# Designing a minibinder for a GIL1/IRKI domain protein

The target is a GIL1/IRKI C-terminal domain-containing protein from a flowering plant (Magnoliopsida), and the sequence used may be just one domain of it. Its site is mostly helical, with the hydrophobic L10, L14, L18 and F161 among polar and charged residues such as K9, S13, T17, R20, Q160 and E164.

Target sequence: MSHVRESSKLFTSLLLTLMRAARWDISAAVRSIEAATASGNENFTSATTSIVSTHHAKYALESYISRKIFQGFDHETFYMDGSLSLLINPDQFRRDCFTQFRDMKAMDPVELLGILPTCTFGKFCSKKYLAIVHPKMEESLFGELEQRRQVLAGNHPRSQFYGEFLGLAKAIWLLHLLAFSLDPAPCQFEASRGAEFHPQYMESVVKFSEGRPPGGQIVGFPVSPGFKLGNGLVIKARVYLVSRT

Starting binder, 69 residues: MSVEGIIDLIEVIRGDDDADWFFDSILEISLEDLSRLVELVARLRREGYSREEILRRAREFLEEAERRR

Here is the predicted structure of the unmutated complex.
Amino acid sequence: MSHVRESSKLFTSLLLTLMRAARWDISAAVRSIEAATASGNENFTSATTSIVSTHHAKYALESYISRKIFQGFDHETFYMDGSLSLLINPDQFRRDCFTQFRDMKAMDPVELLGILPTCTFGKFCSKKYLAIVHPKMEESLFGELEQRRQVLAGNHPRSQFYGEFLGLAKAIWLLHLLAFSLDPAPCQFEASRGAEFHPQYMESVVKFSEGRPPGGQIVGFPVSPGFKLGNGLVIKARVYLVSRT
Amino acid sequence: MSVEGIIDLIEVIRGDDDADWFFDSILEISLEDLSRLVELVARLRREGYSREEILRRAREFLEEAERRR
């Protein structure tokens, strides 16, 4: 889990720095992202204009990336075609997940996709790149859509930027394989916007001088999901806390 | 300032104990100071300085930039 958190922070920091260098209006971008990434099941939330600090912008972008790349994580195959072990039996499927986890852990994802660009991991990378990196983002940051065109054609760009994305994608794919190698598989959960802070299940991404959030804090938005393992161990969700108004 | 230079700066920071501080500081400085930092890191890498020395110099740059703000 710490590798996923490190990869998420690094890619988020890279993307935000590139957006600044391209002279984006960061507040407008965050507001647009928040409007676009609202839960598909929520139909009551009105658009809210807010002043966006640099800290807010960083975690809002990380939240966006996390939501996109974790979409489908609760499914045994990440909704990717071609997993044969699911159809055989559950115990074999779990062993195959662990075998793939062990084998891929040592692999360079750039080299892997150079050899097998259309493997299941490669299809995952293509889907998630297109979901995270909007055409307007790619055009604004790089002046062209060449990386997007390569991904749509079934190829994987050799750019440094795409390589950083693959680092994140591999981390999530490995986490998924590990999760579904366990019996039972971990239960993913996400803190709801507006929920009270529960320190057993949540940790604040913003540090407080008292070492604990002040009373009256609620979840402004989730940053990354949590997991409850079958043995009762909890990997806490990360949340951006706000004052109750 | 180039995309490649920004990526190289981010990669130098990767895995440092203070990486979060570096990333936050980079987001707060002016674009002029960011460009200067990217150039500094690129120069020190060409001159063969170690990662630890590059990060020490980058920290000094960022602390100086904050004092000017």

All structures here, and all verdicts on whether a swap helps binding, come from computation rather than measurement. Each trial alters the binder and is compared with the working design, the best one so far.

## The polar face of helix 1

Binder E4, in helix 1, only grazes the target's Q160. What does E4D do?

It is predicted to be neutral and is not kept. The shorter aspartate rests against Q160, but that contact seems to count for little.

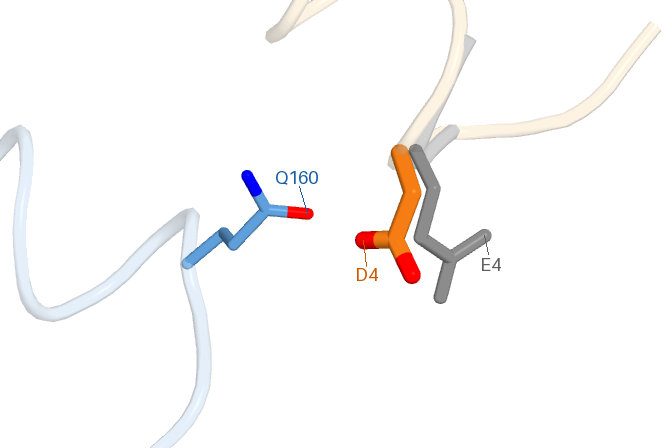
E4D beside target Q160, with the old side chain gray, the new one orange and the target's residues blue. Each close-up shows one of several predicted models, with close polar atoms joined by dashes; the discussion ignores those that don't recur across predictions.

Binder E11, also in helix 1, lies against the target's E164. How does E11R fare?

The predicted effect is positive, and R11 enters the working design. Arginine stays against E164 and forms a salt bridge with it, so the gain probably comes from turning repulsion between two acids into attraction.

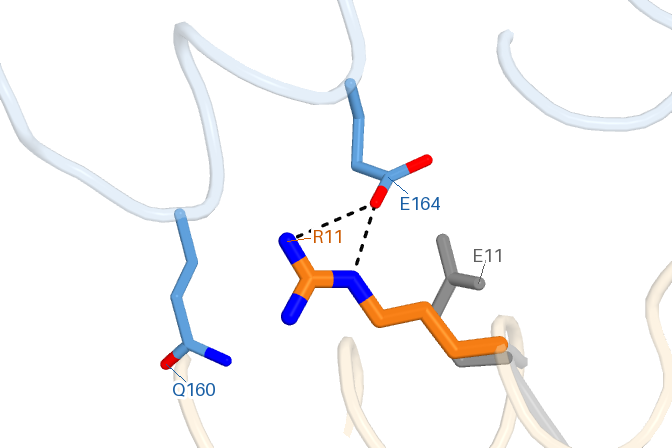
E11R with target Q160 and E164.

## Helices 1 and 2 across the site

Binder I10 in helix 1 touches target L10 and L14, while the backbone of binder I26 in helix 2 hydrogen-bonds to target R20. What follows from I10N with I26Y?

The pair ranks worse and is dropped. N10 only brushes the target's L10, S13 and L14. Y26 hydrogen-bonds to target S13 and touches T17, but the backbone bond to R20 is gone. Poorer cover for the leucines or the lost bond could each be responsible.

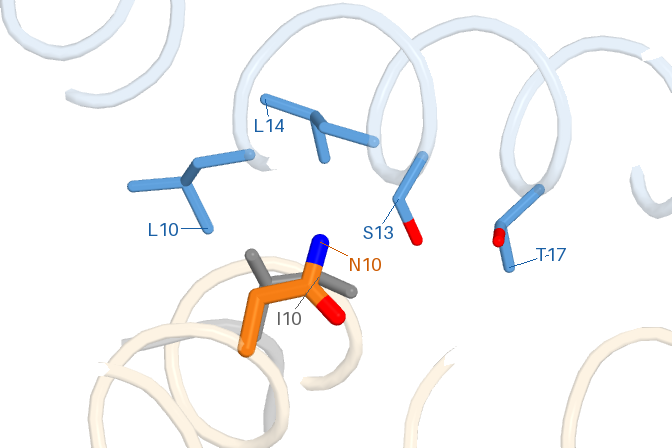
I10N with target L10, S13, L14 and T17.

In the working design, binder E4 touches target Q160, and E28 in helix 2 hydrogen-bonds to target T54. What about E4T with E28N?

The ranking holds about level, and neither swap is kept. Both shorter side chains scarcely reach their partners, which suggests that those contacts are dispensable.

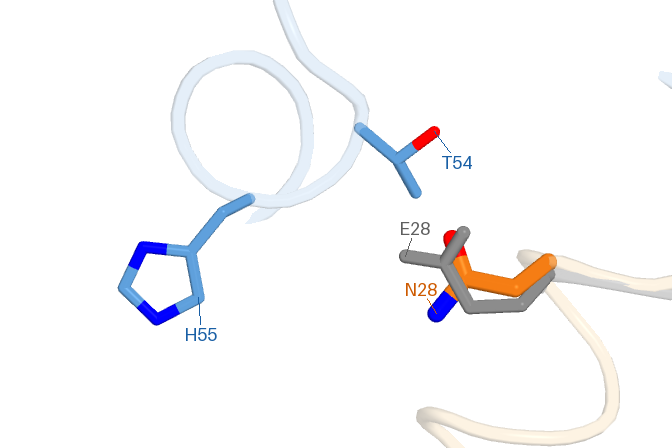
E28N with target T54 and H55.

Binder I7 in helix 1 meets target L14, Q160 and F161, and F23 in helix 2 meets target S13. What happens with I7V and F23L together?

They are predicted to be beneficial, and both carry forward. V7 retains the target's L14 and Q160 while trading F161 for E164, and L23 adds target L10 to S13. Smaller hydrophobic side chains may let the helices settle more snugly, though neither swap can be credited alone.

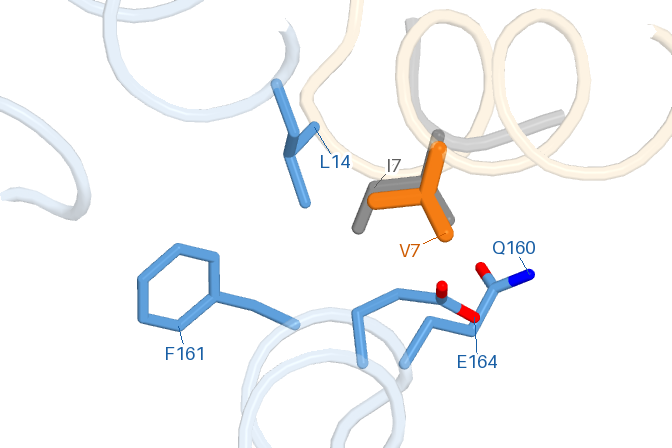
I7V with target L14, Q160, F161 and E164.

Binder I10 sits against target L10 and L14. How does I10Y compare?

It ranks better and joins the working design. Tyrosine keeps both leucines and extends to the target's S13 and T17, hydrogen-bonding to their side chains and to the S13 backbone. A ring tipped with a hydroxyl seems well matched to this partly oily, partly polar patch. Nearby, binder V7 exchanges target L14 for F161, and binder M1 and E4 lose their contacts.

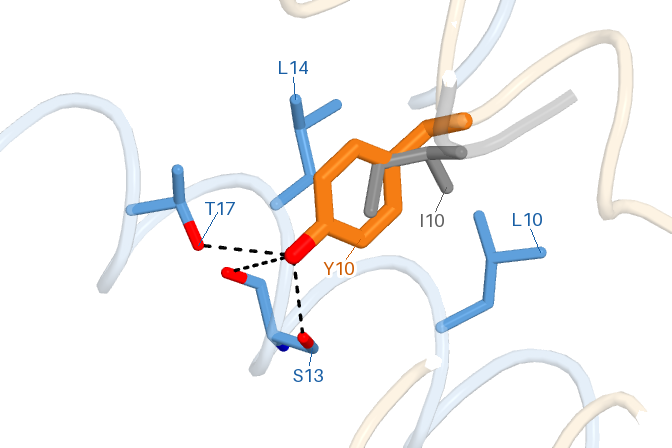
I10Y with target L10, S13, L14 and T17.

## The binder's periphery

Binder Y49, in a loop, has no lasting contact with the target. Does Y49A matter?

The swap is predicted to be neutral and is left out. Alanine makes no steady contact either, so the ring appears unnecessary for the interface.

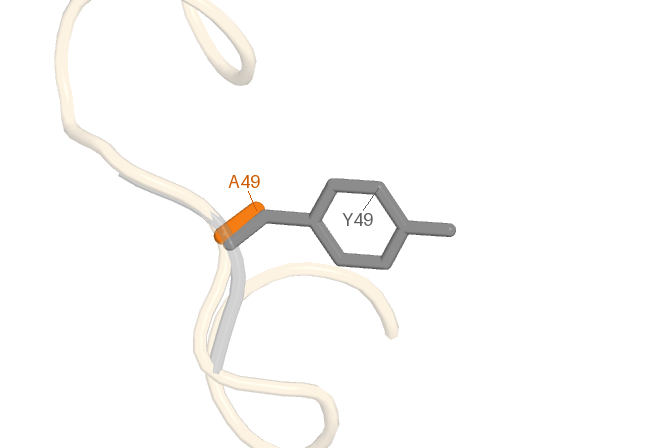
Y49A, with no target residue near enough to draw.

Binder A19 in helix 2 also lacks a steady partner. What comes of A19M?

The ranking hardly moves, and A19 stays. Methionine reaches target E6, while other contacts shuffle, with binder L23 losing target L10, for example. The extra reach brings no evident net gain.

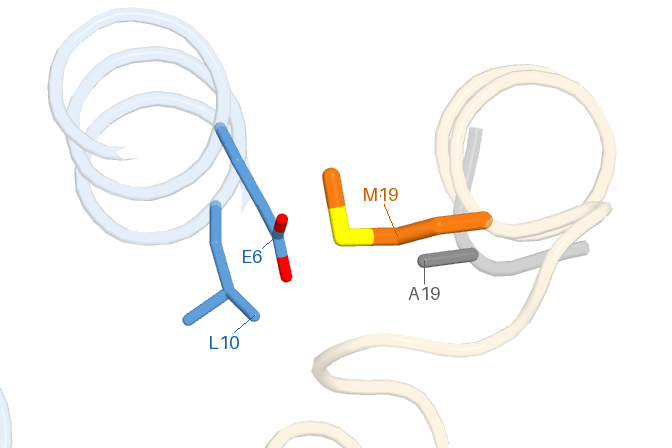
A19M with target E6 and L10.

Binder E66 in helix 4 makes no regular contact with the target. What is the effect of E66R?

The prediction is essentially unchanged, so the swap is set aside. R66 finds no partner, and a charge reversal presumably needs a nearby target charge to matter.

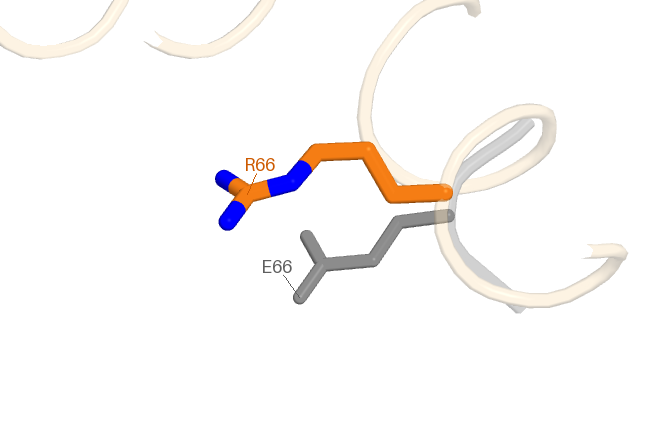
E66R, with no target residue within drawing range.

## Helices 1 to 3 and the first loop

Binder I6 in helix 1 lies against target T17 and L18, and L31 in helix 3 against target R20 and R23. How do I6G and L31F fare together?

The predicted effect is strongly negative, and both are discarded. The binder shifts on the target. G6 only skims target T17, L18 and A21, whereas F31 still meets both arginines. Glycine removes a hydrophobic side chain and tends to destabilize helices, making it the likelier cause, but the bulkier F31 may contribute.

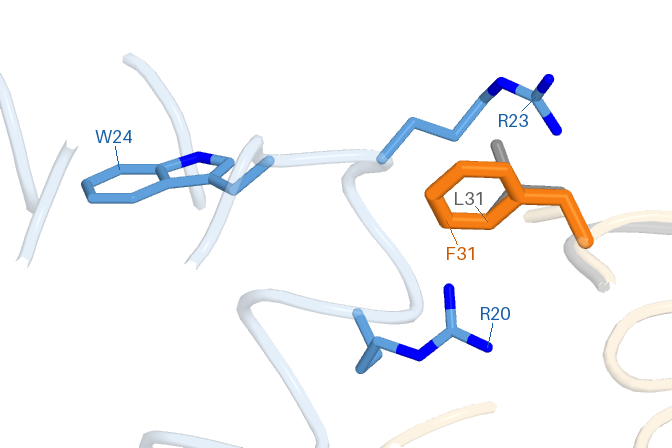
L31F with target R20, R23 and W24, the old binder laid onto the new pose.

Binder Y10 spans target L10, S13, L14 and T17, and L27 in helix 2 touches target L16 and K58. What do Y10D and L27I bring?

This variant ranks far worse and is rejected. It cannot be placed on the target with confidence, so its contacts are unknown. A short, charged aspartate is a plausible misfit beside the target's leucines, though L27I could share the blame.

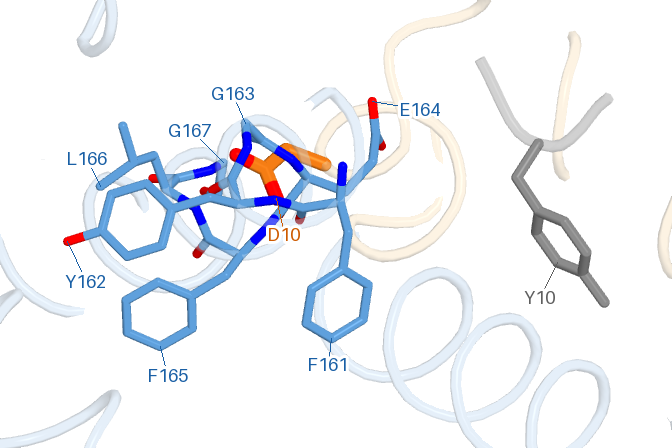
Y10D, with the variant laid onto the earlier design's pose and target residues F161 through G167 drawn.

Binder D16, in the loop after helix 1, has no consistent target partner. What does D16S change?

Its predicted effect is negligible, and it is not adopted. S16 also stays clear of the target. Binder D8 loses its hydrogen bond to target Q160, apparently at little cost.

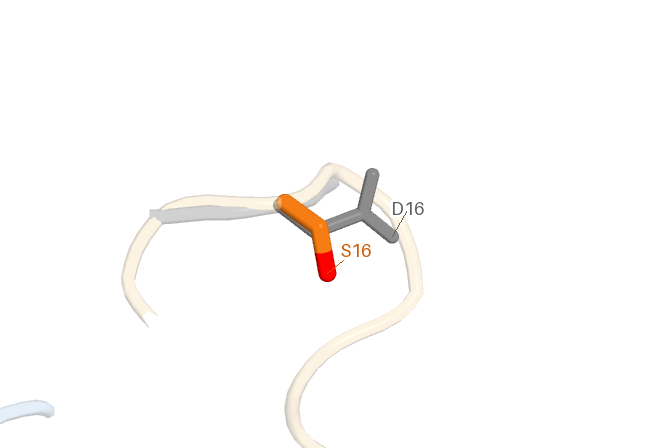
D16S, with no target residue close enough to show.

Neither D16 nor A19 of the binder steadily touches the target. What if D16S and A19M are combined?

The combination ranks about the same, leaving the working design as it is. M19 again reaches target E6 and S16 has no steady contact, with no sign that the swaps cooperate.

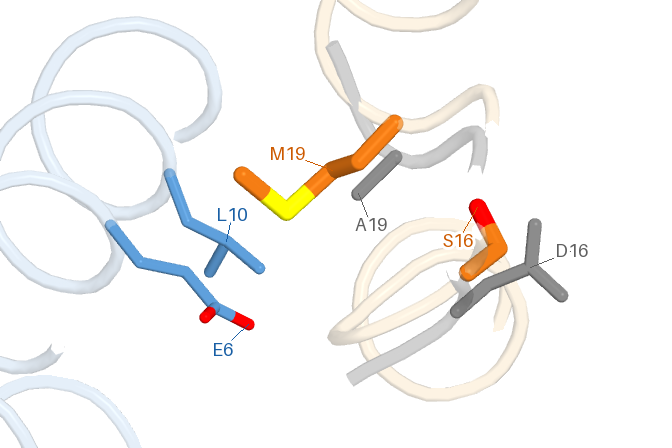
A19M and D16S with target E6 and L10.

## Along helix 1 and into the loop

Binder I6 rests against target T17 and L18. What is predicted for I6L?

It is predicted to be deleterious, so I6 remains. Leucine keeps both contacts and adds target L14, but its neighbors rearrange. Binder V3 loses target L18, Y10 loses target L10, and V7 trades target F161 for L14 and E164. Isoleucine's shape may seat the helix better, although the contacts do not fully explain the drop.

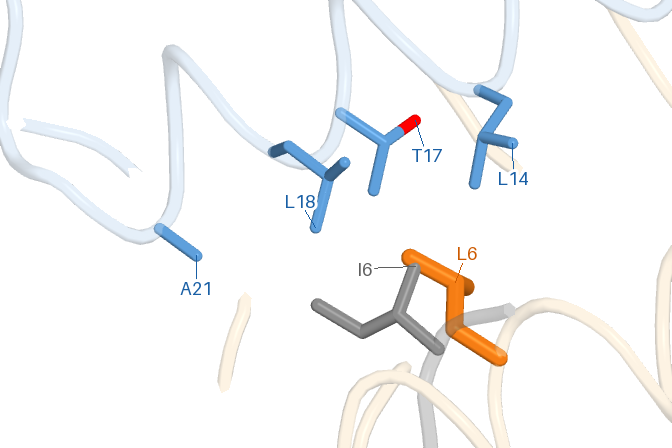
I6L with target L14, T17, L18 and A21.

Binder D8 in helix 1 hydrogen-bonds to target Q160. How does D8S rank?

It comes out about even and is not carried forward. Serine has only a glancing contact with Q160, again suggesting that this bond adds little.

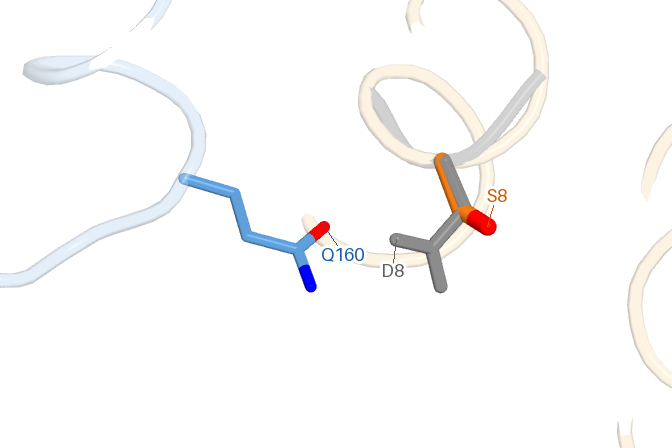
D8S with target Q160.

Binder R14, in the loop after helix 1, touches target L10 and forms a salt bridge with target E164. What does R14V do?

The predicted effect is negative, and R14 is retained. Valine still touches target L10 but cannot pair with E164, so the missing salt bridge is the probable reason.

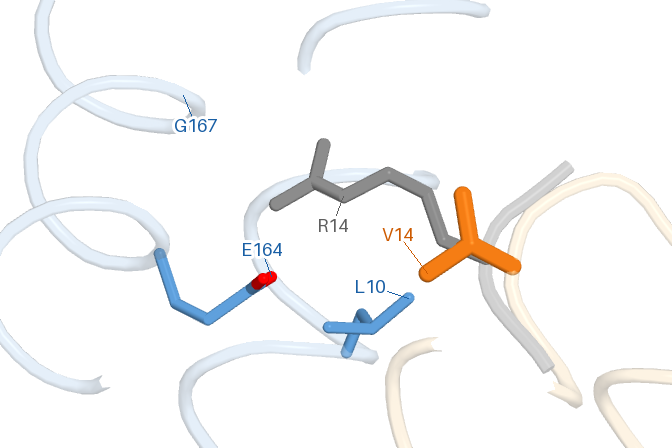
R14V with target L10, E164 and G167.

## What the target wants from a binder

The best design carries I7V, I10Y, E11R and F23L. It ranks far better than the start, and its interface is predicted with confidence.

Final binder: MSVEGIVDLYRVIRGDDDADWFLDSILEISLEDLSRLVELVARLRREGYSREEILRRAREFLEEAERRR

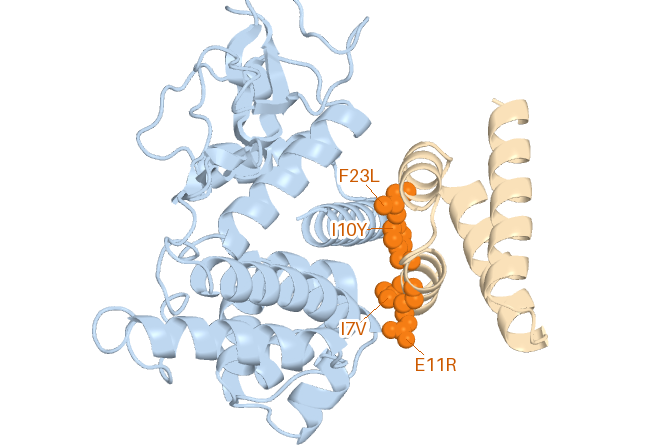
The whole final complex, with the target pale blue, the binder pale orange and the side chains that differ from the start as orange spheres.

The predictions favor an interface built around binder helix 1. Position 10 does best with tyrosine, which covers target L10 and L14 while hydrogen-bonding to S13 and T17. Arginines at binder positions 11 and 14 answer the target's E164. Isoleucine is preferred at position 6, against target T17 and L18, and the modest hydrophobic side chains V7 and L23 are favored as a pair.

The modelled interface also includes binder V3 against target L18 and F142, salt bridges from binder D20 and D24 to target K9 and K58, and backbone bonds from binder I26 and I29 to target R20. Binder L27, L31 and L34 add hydrophobic contact. No trial isolates the worth of these. Binder positions 4, 8, 16, 19, 28, 49 and 66 tolerate the swaps tried.

The predictions argue against an acid at binder position 11, losing the positive charge at 14, and leucine at 6. Short polar residues at 10 and glycine at 6 also look risky, though each is seen only alongside a second swap.